# Designing a minibinder for an XRE family transcriptional regulator

A tryptophan, the only one in the target chain, marks the binding site on this bacterial XRE family transcriptional regulator. The site is mostly helical and mixes nonpolar, polar and charged side chains.

Target sequence: MDFREYLKRKCREQNISLHRLAVRCDLNQIYFYQAVNKNKENPPPWVLRRAAPHLGVTYVELMIAAGHLTEDDLRDYTSHVPTPPASKEPERTREKVSV

Starting minibinder, 94 residues: SEDEEVTEEDLQNIKDVHEDAKQVLAEAKAEGPKVSADQREIARLLNEMFGGWEKASMAKLRVLKRAYRELVKVTTREEGLEVARKHHREYMAL

Co-folded model of the target and the binder:
């Protein structure tokens, strides 16, 4: 999905405009508009960090949507960082045989 | 060097600022006091300057080009308002 379309969708879900988002992030609206709509590159991580809470998403979620991180990057990181063991639910096949 | 030429890209950027200012003013009308006073003032100033771009003299277009270049460099609302006010005065004096 194009990041601009993703961002507009999140704004609609939060019932805010891109310009209100810029205000909430304490950003000049012309700078923010340029960063979102006109630049070849998607907005830089520091802009995304400010925007994420107002969009109802995590910073990492927004970074992935903008192409600054991939899900493989997260899997690679989590495989090298110790985490507490989690309870495992038994794996189940969801197939049902219906006659 | 001096940017005396107003390019097609400059004209598109100028047009985009005008459209942004119009959108903010429309949101201010629809949402009332939820749009900040600073945001409304920036949008008002930019609409007055950039709204005349299709009929502007070359001297006015150079002011708009400079205003755009400064506006995209400043990140805060307060800096944006200061830049808008500075260039608005220059624009209206022509």
């Amino acid at each position: 999905m194009d990041f601009r379309e993703y961002l507009k969708r999140k704004c609609r879900e939060q019932n805010i405009s891109l310009h209100r988002l810029a205000v909430r992030c304490d950003l000049n609206q012309i700078y923010f508009y340029q960063a979102v709509n006109k630049n070849k590159e998607n907005p830089p991580p520091w802009v995304l960090r400010r925007a994420a809470p107002h969009l109802g998403v995590t910073y990492v979620e927004l970074m992935i949507a903008a192409g600054h991180l991939t899900e493989d990057d997260l899997r690679d990181y989590t495989s090298h960082v110790p985490t507490p063991p989690a309870s495992k639910e038994p794996e189940r096949t969801r197939e049902k045989v219906s006659v | 060097s001096e940017d005396e030429e107003v390019t097609e890209e400059d004209l598109q950027n100028i047009k985009d600022v005008h459209e942004d200012a119009k959108q903010v003013l429309a949101e201010a009308k629809a949402e009332g006091p939820k749009v900040s006073a600073d945001q409304r003032e920036i949008a008002r100033l930019l609409n007055e300057m950039f709204g005349g771009w299709e009929k502007a003299s070359m001297a006015k277009l150079r002011v708009l080009k400079r205003a755009y270049r400064e506006l995209v460099k400043v990140t805060t609302r307060e800096e944006g308002l200061e830049v808008a006010r500075k260039h608005h005065r220059e624009y209206m004096a022509l």

Every structure and outcome here is computed, not measured. Each trial modifies the working design, meaning the best so far. Target residues are always identified as such, and all others belong to the binder.

## Glu31→Asp

Is Glu31→Asp predicted to enhance affinity, reduce it or leave it alone? To reduce it.

Glu31, in helix 1, forms a salt bridge with target Arg20. Aspartate keeps the charge on a shorter arm, but this variant cannot be placed reliably on the target, so the cause is unclear. Glu31 stays.

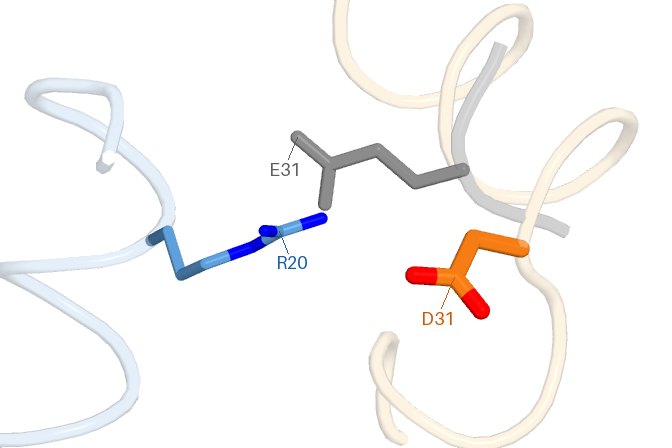
Glu31→Asp beside target Arg20, with the old side chain gray, the new one orange and the target blue. The close-ups each come from a single predicted structure, whose polar contacts are dashed; the text counts only contacts that most of the models share.

## Asp20→Leu/Glu27→Gln/Arg77→Asn

In which direction does Asp20→Leu/Glu27→Gln/Arg77→Asn push predicted binding? Nowhere much; it stays put.

Leu20 keeps contact with target Tyr33 and adds target Ile30, while Gln27 loses the hydrogen bond to target Ser17. Asn77 trades a salt bridge with target Asp26 for hydrogen bonds to that residue and the backbone of target Asn28. Gains and losses may cancel, and none is kept.

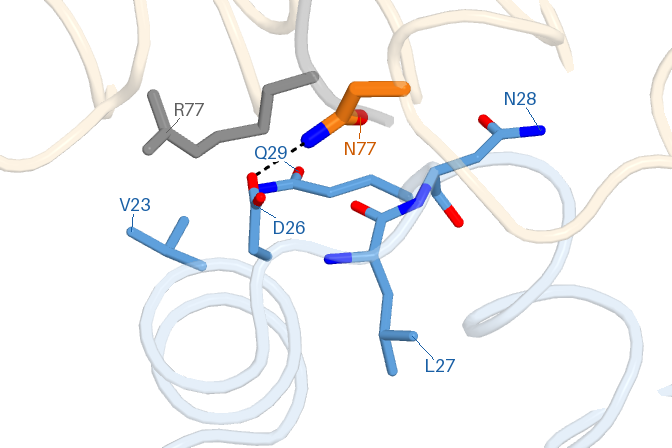
Arg77→Asn near target Val23, Asp26 and Asn28.

## Asp20→Ile/Ala21→Asn/Gln39→Glu

Should Asp20→Ile/Ala21→Asn/Gln39→Glu go into affinity maturation? Yes; it is predicted to boost binding greatly.

Ile20 replaces a charge with a nonpolar surface against target Ile30 and Tyr33. Glu39, in helix 2, gains a salt bridge with target Arg20, while position 21 still has no lasting contact. Positions 20 and 39 offer plausible explanations, though neither is isolated. All three mutations enter the working design.

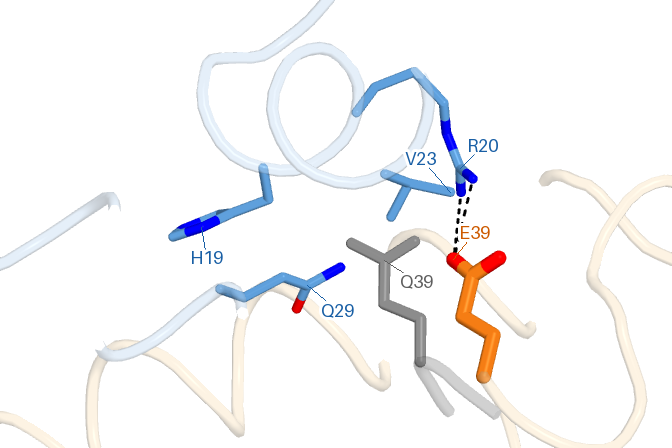
Gln39→Glu near target His19, Arg20, Val23 and Gln29.

## Arg77→Ser

If Arg77→Ser is introduced, is binding predicted to drop? Yes, sharply.

Arg77, in helix 4, lies across target Val23, Asp26 and Leu27. Serine only grazes this region, probably too small to cover it, and the bridge from Glu39 to target Arg20 also disappears. Arg77 stays.

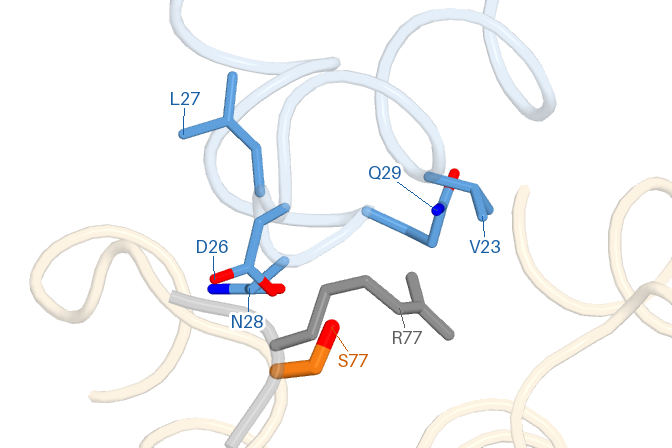
Arg77→Ser near target Val23, Asp26 and Leu27.

## Thr75→Val

Would ordering Thr75→Val give a better binder? No, it is expected to give a worse one.

Either residue in this loop makes a backbone hydrogen bond with target Asn28 and rests against target Tyr31 and Trp46. Elsewhere, Glu39 loses its salt bridge, and Arg77 exchanges nonpolar contacts for a bridge to target Asp26. Replacing the hydroxyl with a methyl may therefore act indirectly. Thr75 stays.

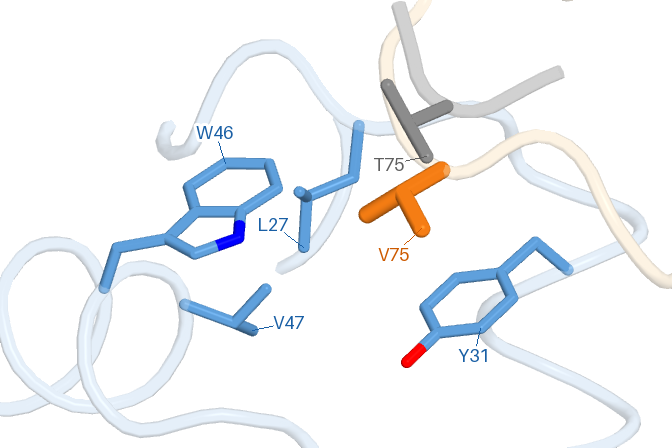
Thr75→Val near target Tyr31 and Trp46.

## Glu39→Trp/Thr75→Trp/Gly80→His

What does Glu39→Trp/Thr75→Trp/Gly80→His do to the computed strength of the complex? It weakens it greatly.

Bulky rings replace the partner of target Arg20, the threonine against target Trp46 and a glycine near target Asn28. Crowding is plausible, but no dependable bound structure emerges to confirm it. The set is dropped.

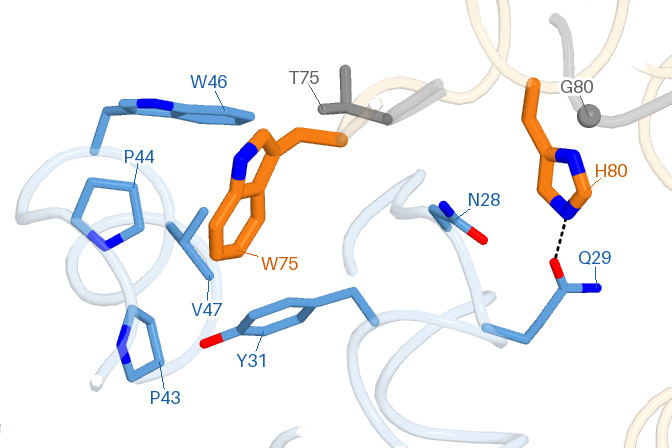
Thr75→Trp/Gly80→His near target Asn28, Tyr31 and Trp46.

## Ile42→Phe

Is Ile42→Phe affinity-enhancing, reducing or neutral in the predictions? Enhancing.

Ile42, in helix 2, has no consistent target contact. The larger phenylalanine brushes target Asn28, Gln29 and Ile30, and Arg77 gains a backbone hydrogen bond to target Asp26. The ring may fill spare room, although its contacts are light. Phe42 joins the working design.

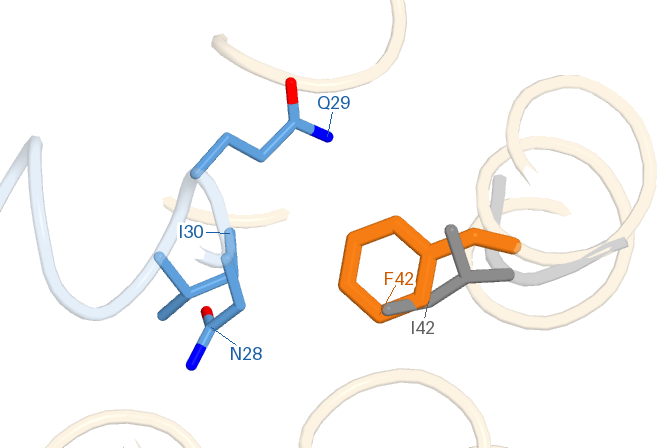
Ile42→Phe near target Asn28, Gln29 and Ile30.

## Glu27→Ala/Glu39→Asp/Tyr68→Asp

Which way does Glu27→Ala/Glu39→Asp/Tyr68→Asp move modelled binding? It stays about level.

The shorter side chains give up hydrogen bonds to target Ser17 and Gln34, and position 39 no longer bridges to target Arg20. New helix 1 contacts with target Tyr33 and Gln34 may compensate. The working design is unchanged.

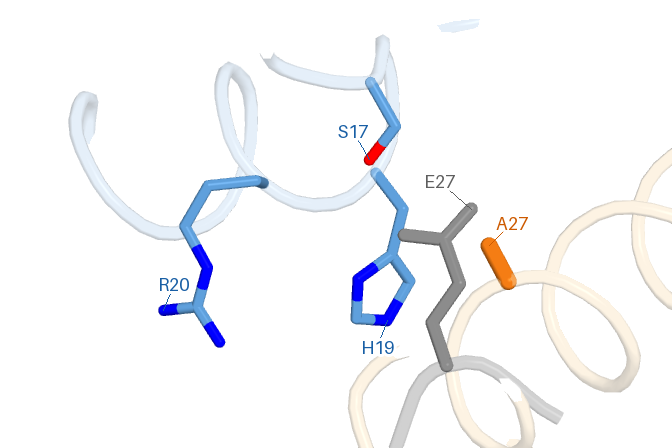
Glu27→Ala near target Ser17, His19 and Arg20.

## Val24→Phe/Val72→Leu/Arg77→Tyr

Does Val24→Phe/Val72→Leu/Arg77→Tyr belong in a maturation round? No; it is predicted to undermine binding.

Phe24 still meets target His19, Leu72 adds target Ile30, and Tyr77 covers the same patch as arginine. However, hydrogen bonds vanish from Asn13 to target Lys38 and from Tyr68 to target Gln34. The combined bulk may shift the fit, and the set is discarded.

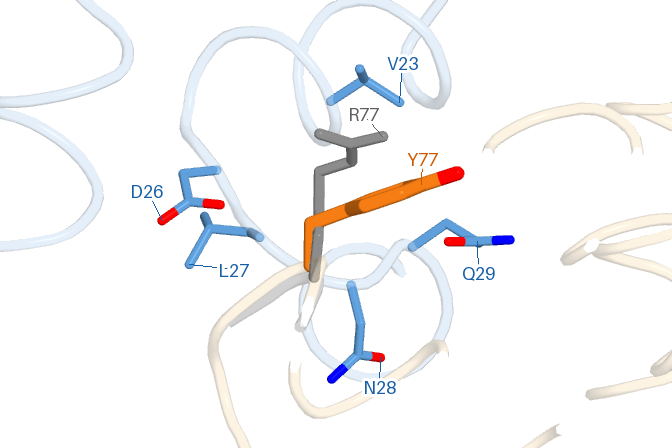
Arg77→Tyr near target Val23, Asp26 and Leu27.

## Asp16→Glu/Leu46→Met/Arg77→Pro

With Asp16→Glu/Leu46→Met/Arg77→Pro in place, is binding predicted to fall? No, to hold roughly steady.

Glu16 preserves the salt bridge with target Lys38 and hydrogen-bonds to target Tyr33, while Met46 still meets target Ile30. Pro77 loses target Val23 but stays against target Asp26 and Leu27, which may suffice in this combination. Nothing is carried forward.

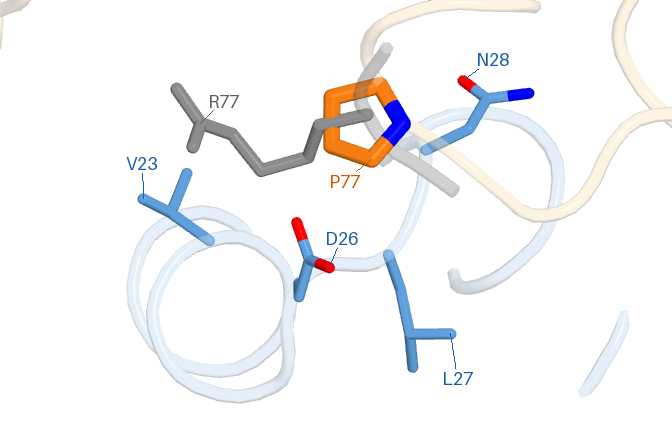
Arg77→Pro near target Val23, Asp26 and Leu27.

## Leu46→Phe

Would Leu46→Phe make a better binder? No, an equivalent one by prediction.

Both side chains sit against target Ile30, as methionine does, so this helix 2 position seems to accept several hydrophobic shapes. Leu46 stays.

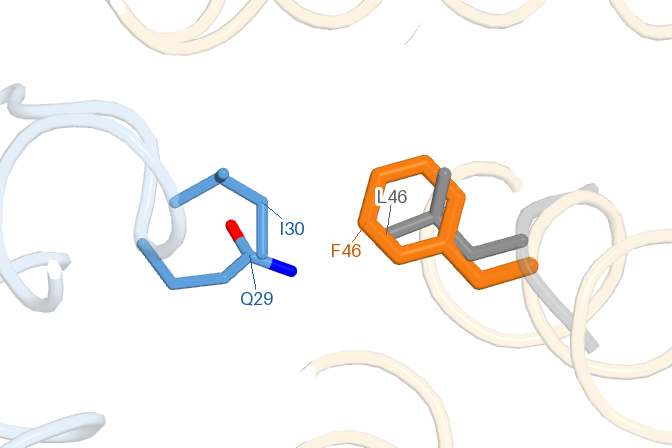
Leu46→Phe near target Gln29 and Ile30.

## Arg77→Trp

How does Arg77→Trp affect the predicted strength of the complex? It weakens it.

Tryptophan keeps contact with target Val23 but loses target Asp26 and Leu27, along with the backbone hydrogen bond. Its broad ring seems to follow this surface less well than arginine, which stays.

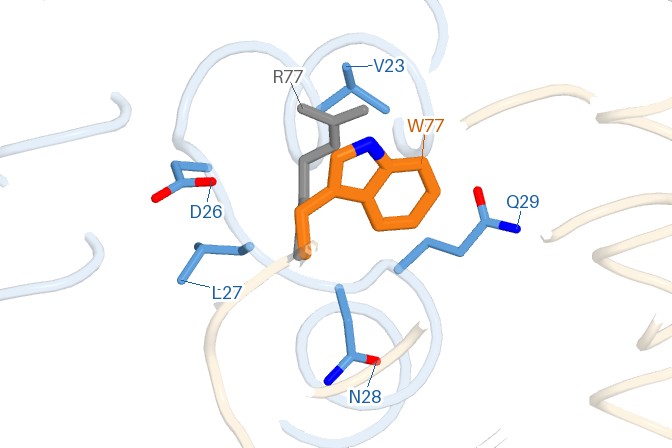
Arg77→Trp near target Val23, Asp26 and Leu27.

## Glu39→Arg

Does Glu39→Arg enhance, reduce or preserve computed affinity? It reduces it.

Contact with target Val23 survives, but the salt bridge with target Arg20 goes and Arg77 rearranges its contacts. The earlier Asp39 combination tolerates losing that bridge, so placing a positive charge near the target arginine may be the added cost. Glu39 stays.

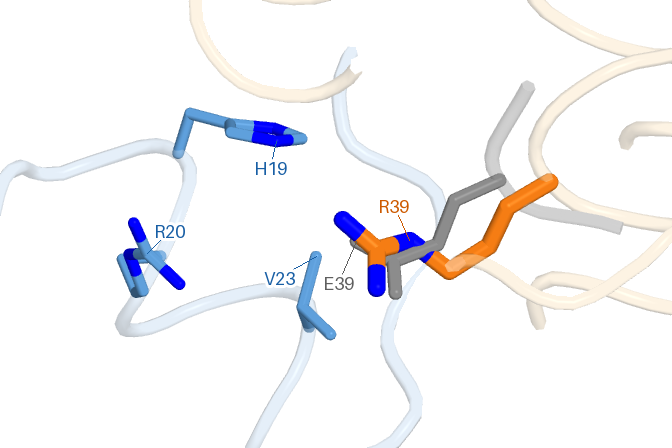
Glu39→Arg near target His19, Arg20 and Val23.

## Val24→His

Where does Val24→His push predicted binding? Neither clearly up nor down.

Valine rests against target His19. Histidine also hydrogen-bonds to it and reaches target Gln29, but the cost of stripping water from a polar ring may offset these gains. Val24 stays.

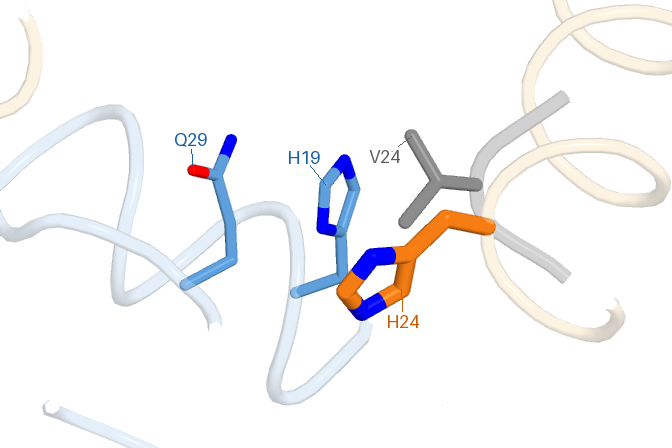
Val24→His near target His19 and Gln29.

## Asn21→Lys/Glu27→Leu/Tyr68→Ile

Should Asn21→Lys/Glu27→Leu/Tyr68→Ile advance to maturation? No; it lowers modelled binding.

Position 21 remains without a stable partner. Leu27 still touches target His19 but cannot hydrogen-bond to target Ser17. In helix 3, Ile68 loses tyrosine's contacts with target Ile30 and Gln34. Unlike the earlier changes at 27 and 68, these bring no new contacts elsewhere, which may explain the difference. The set is dropped.

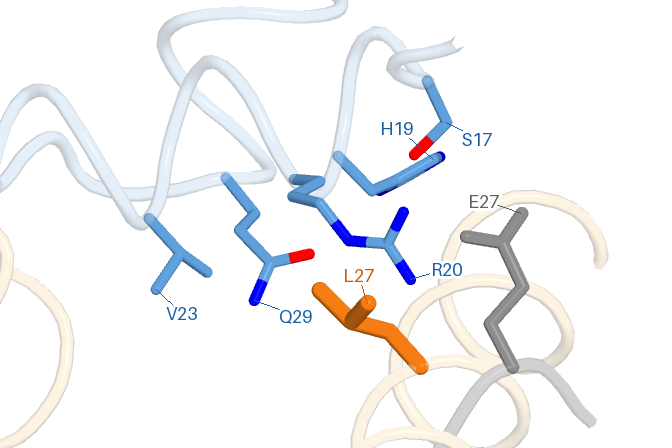
Glu27→Leu near target Ser17, His19 and Arg20.

## Ile20→Tyr

Assuming Ile20→Tyr is introduced, is binding predicted to drop? No, it is predicted to rise.

Tyrosine keeps isoleucine's contact with target Tyr33 and adds a hydrogen bond to the backbone of target His19. A nonpolar ring with a polar tip seems to serve both partners. Tyr20 enters the working design.

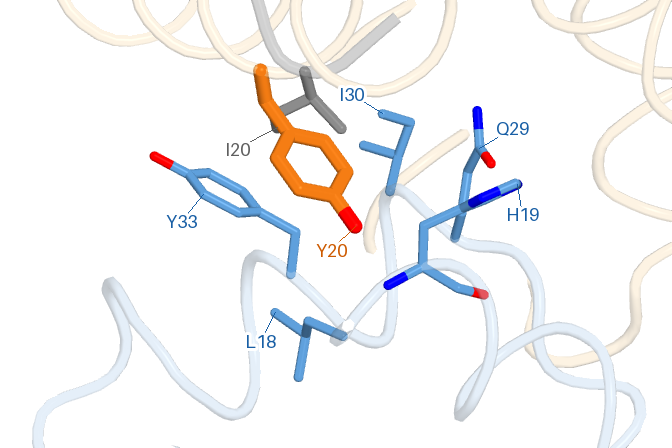
Ile20→Tyr near target His19, Ile30 and Tyr33.

## Glu31→Gln

Would ordering Glu31→Gln improve on the working design? No, the predicted binding is about equal.

The neutral amide gives up the salt bridge and only skims target Arg20. That bridge seems dispensable here, perhaps because Glu39 also pairs with the arginine. The mutation is not kept.

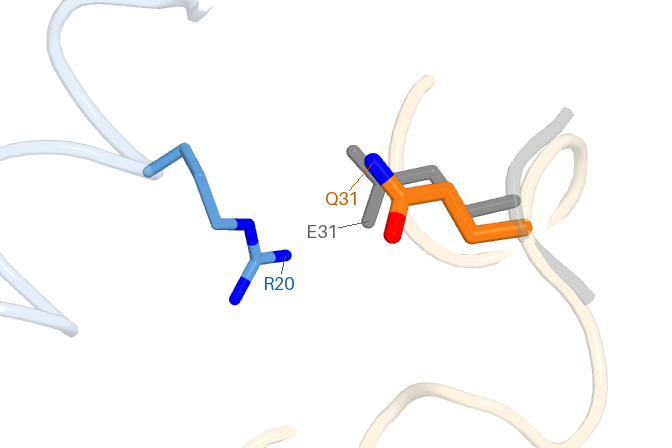
Glu31→Gln beside target Arg20.

## Tyr20→Asp/Thr75→Glu/Arg77→Pro

What does Tyr20→Asp/Thr75→Glu/Arg77→Pro do to the complex? It is predicted to weaken it severely.

Asp20 loses tyrosine's hold on target His19 and Tyr33. Glu75 keeps the loop contacts but puts a charge beside the target's aromatic rings, and Pro77 lets go of target Val23. Proline is tolerated in an earlier set, which points toward the new acids without isolating either. None is kept.

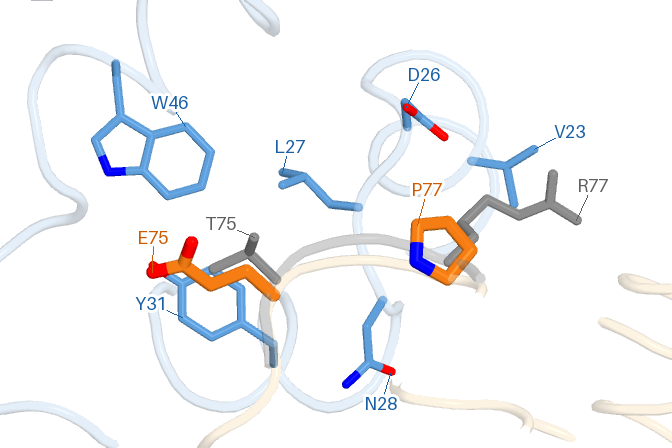
Thr75→Glu/Arg77→Pro near target Val23, Asp26, Tyr31 and Trp46.

## Glu31→Trp

Is Glu31→Trp expected to be affinity-enhancing, reducing or neutral? Roughly neutral.

Tryptophan lies against target Arg20 in place of the salt bridge, and aromatic rings often pair well with arginine. With glutamine also tolerated, a lost bridge alone is a doubtful explanation for the Asp31 result, which comes from a design lacking Glu39. Glu31 stays.

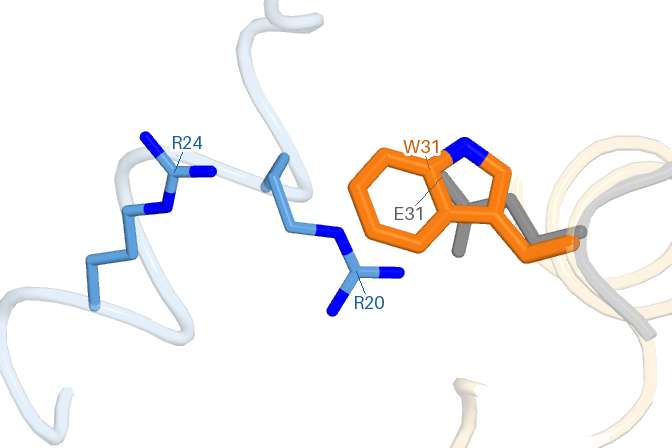
Glu31→Trp near target Arg20 and Arg24.

## The resulting design

The best design overall carries Asp20→Tyr/Ala21→Asn/Gln39→Glu/Ile42→Phe. It is predicted to bind far better than the start, with a confidently modelled interface.

Final sequence: SEDEEVTEEDLQNIKDVHEYNKQVLAEAKAEGPKVSADEREFARLLNEMFGGWEKASMAKLRVLKRAYRELVKVTTREEGLEVARKHHREYMAL

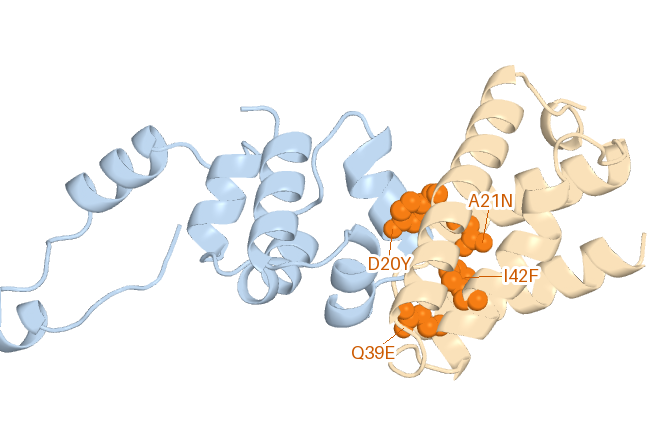
The final complex, with the target pale blue, the binder pale orange and side chains that differ from the start as orange spheres.

## What this target wants

The predictions favor nonpolar cover for target Ile30, supplied by Val17, Leu46 and Leu71, with phenylalanine at 42 against target Gln29. At position 20 they favor tyrosine, which spans target Tyr33 and the backbone of target His19.

The backbone at 71, 74 and 75 holds target Asn28, with threonine preferred at 75 against target Tyr31 and Trp46. Arginine at 77 covers target Val23, Asp26 and Leu27. Acids at 16 and 39 complement target Lys38 and Arg20. Positions 24, 31 and 46 tolerate some variety, though extra contacts there bring no clear predicted gain.

The predictions disfavor serine or tryptophan at 77, valine at 75, arginine at 39 and, in the starting design, aspartate at 31. They also argue against combinations that load positions 39, 75 and 80 with rings or put acids at both 20 and 75.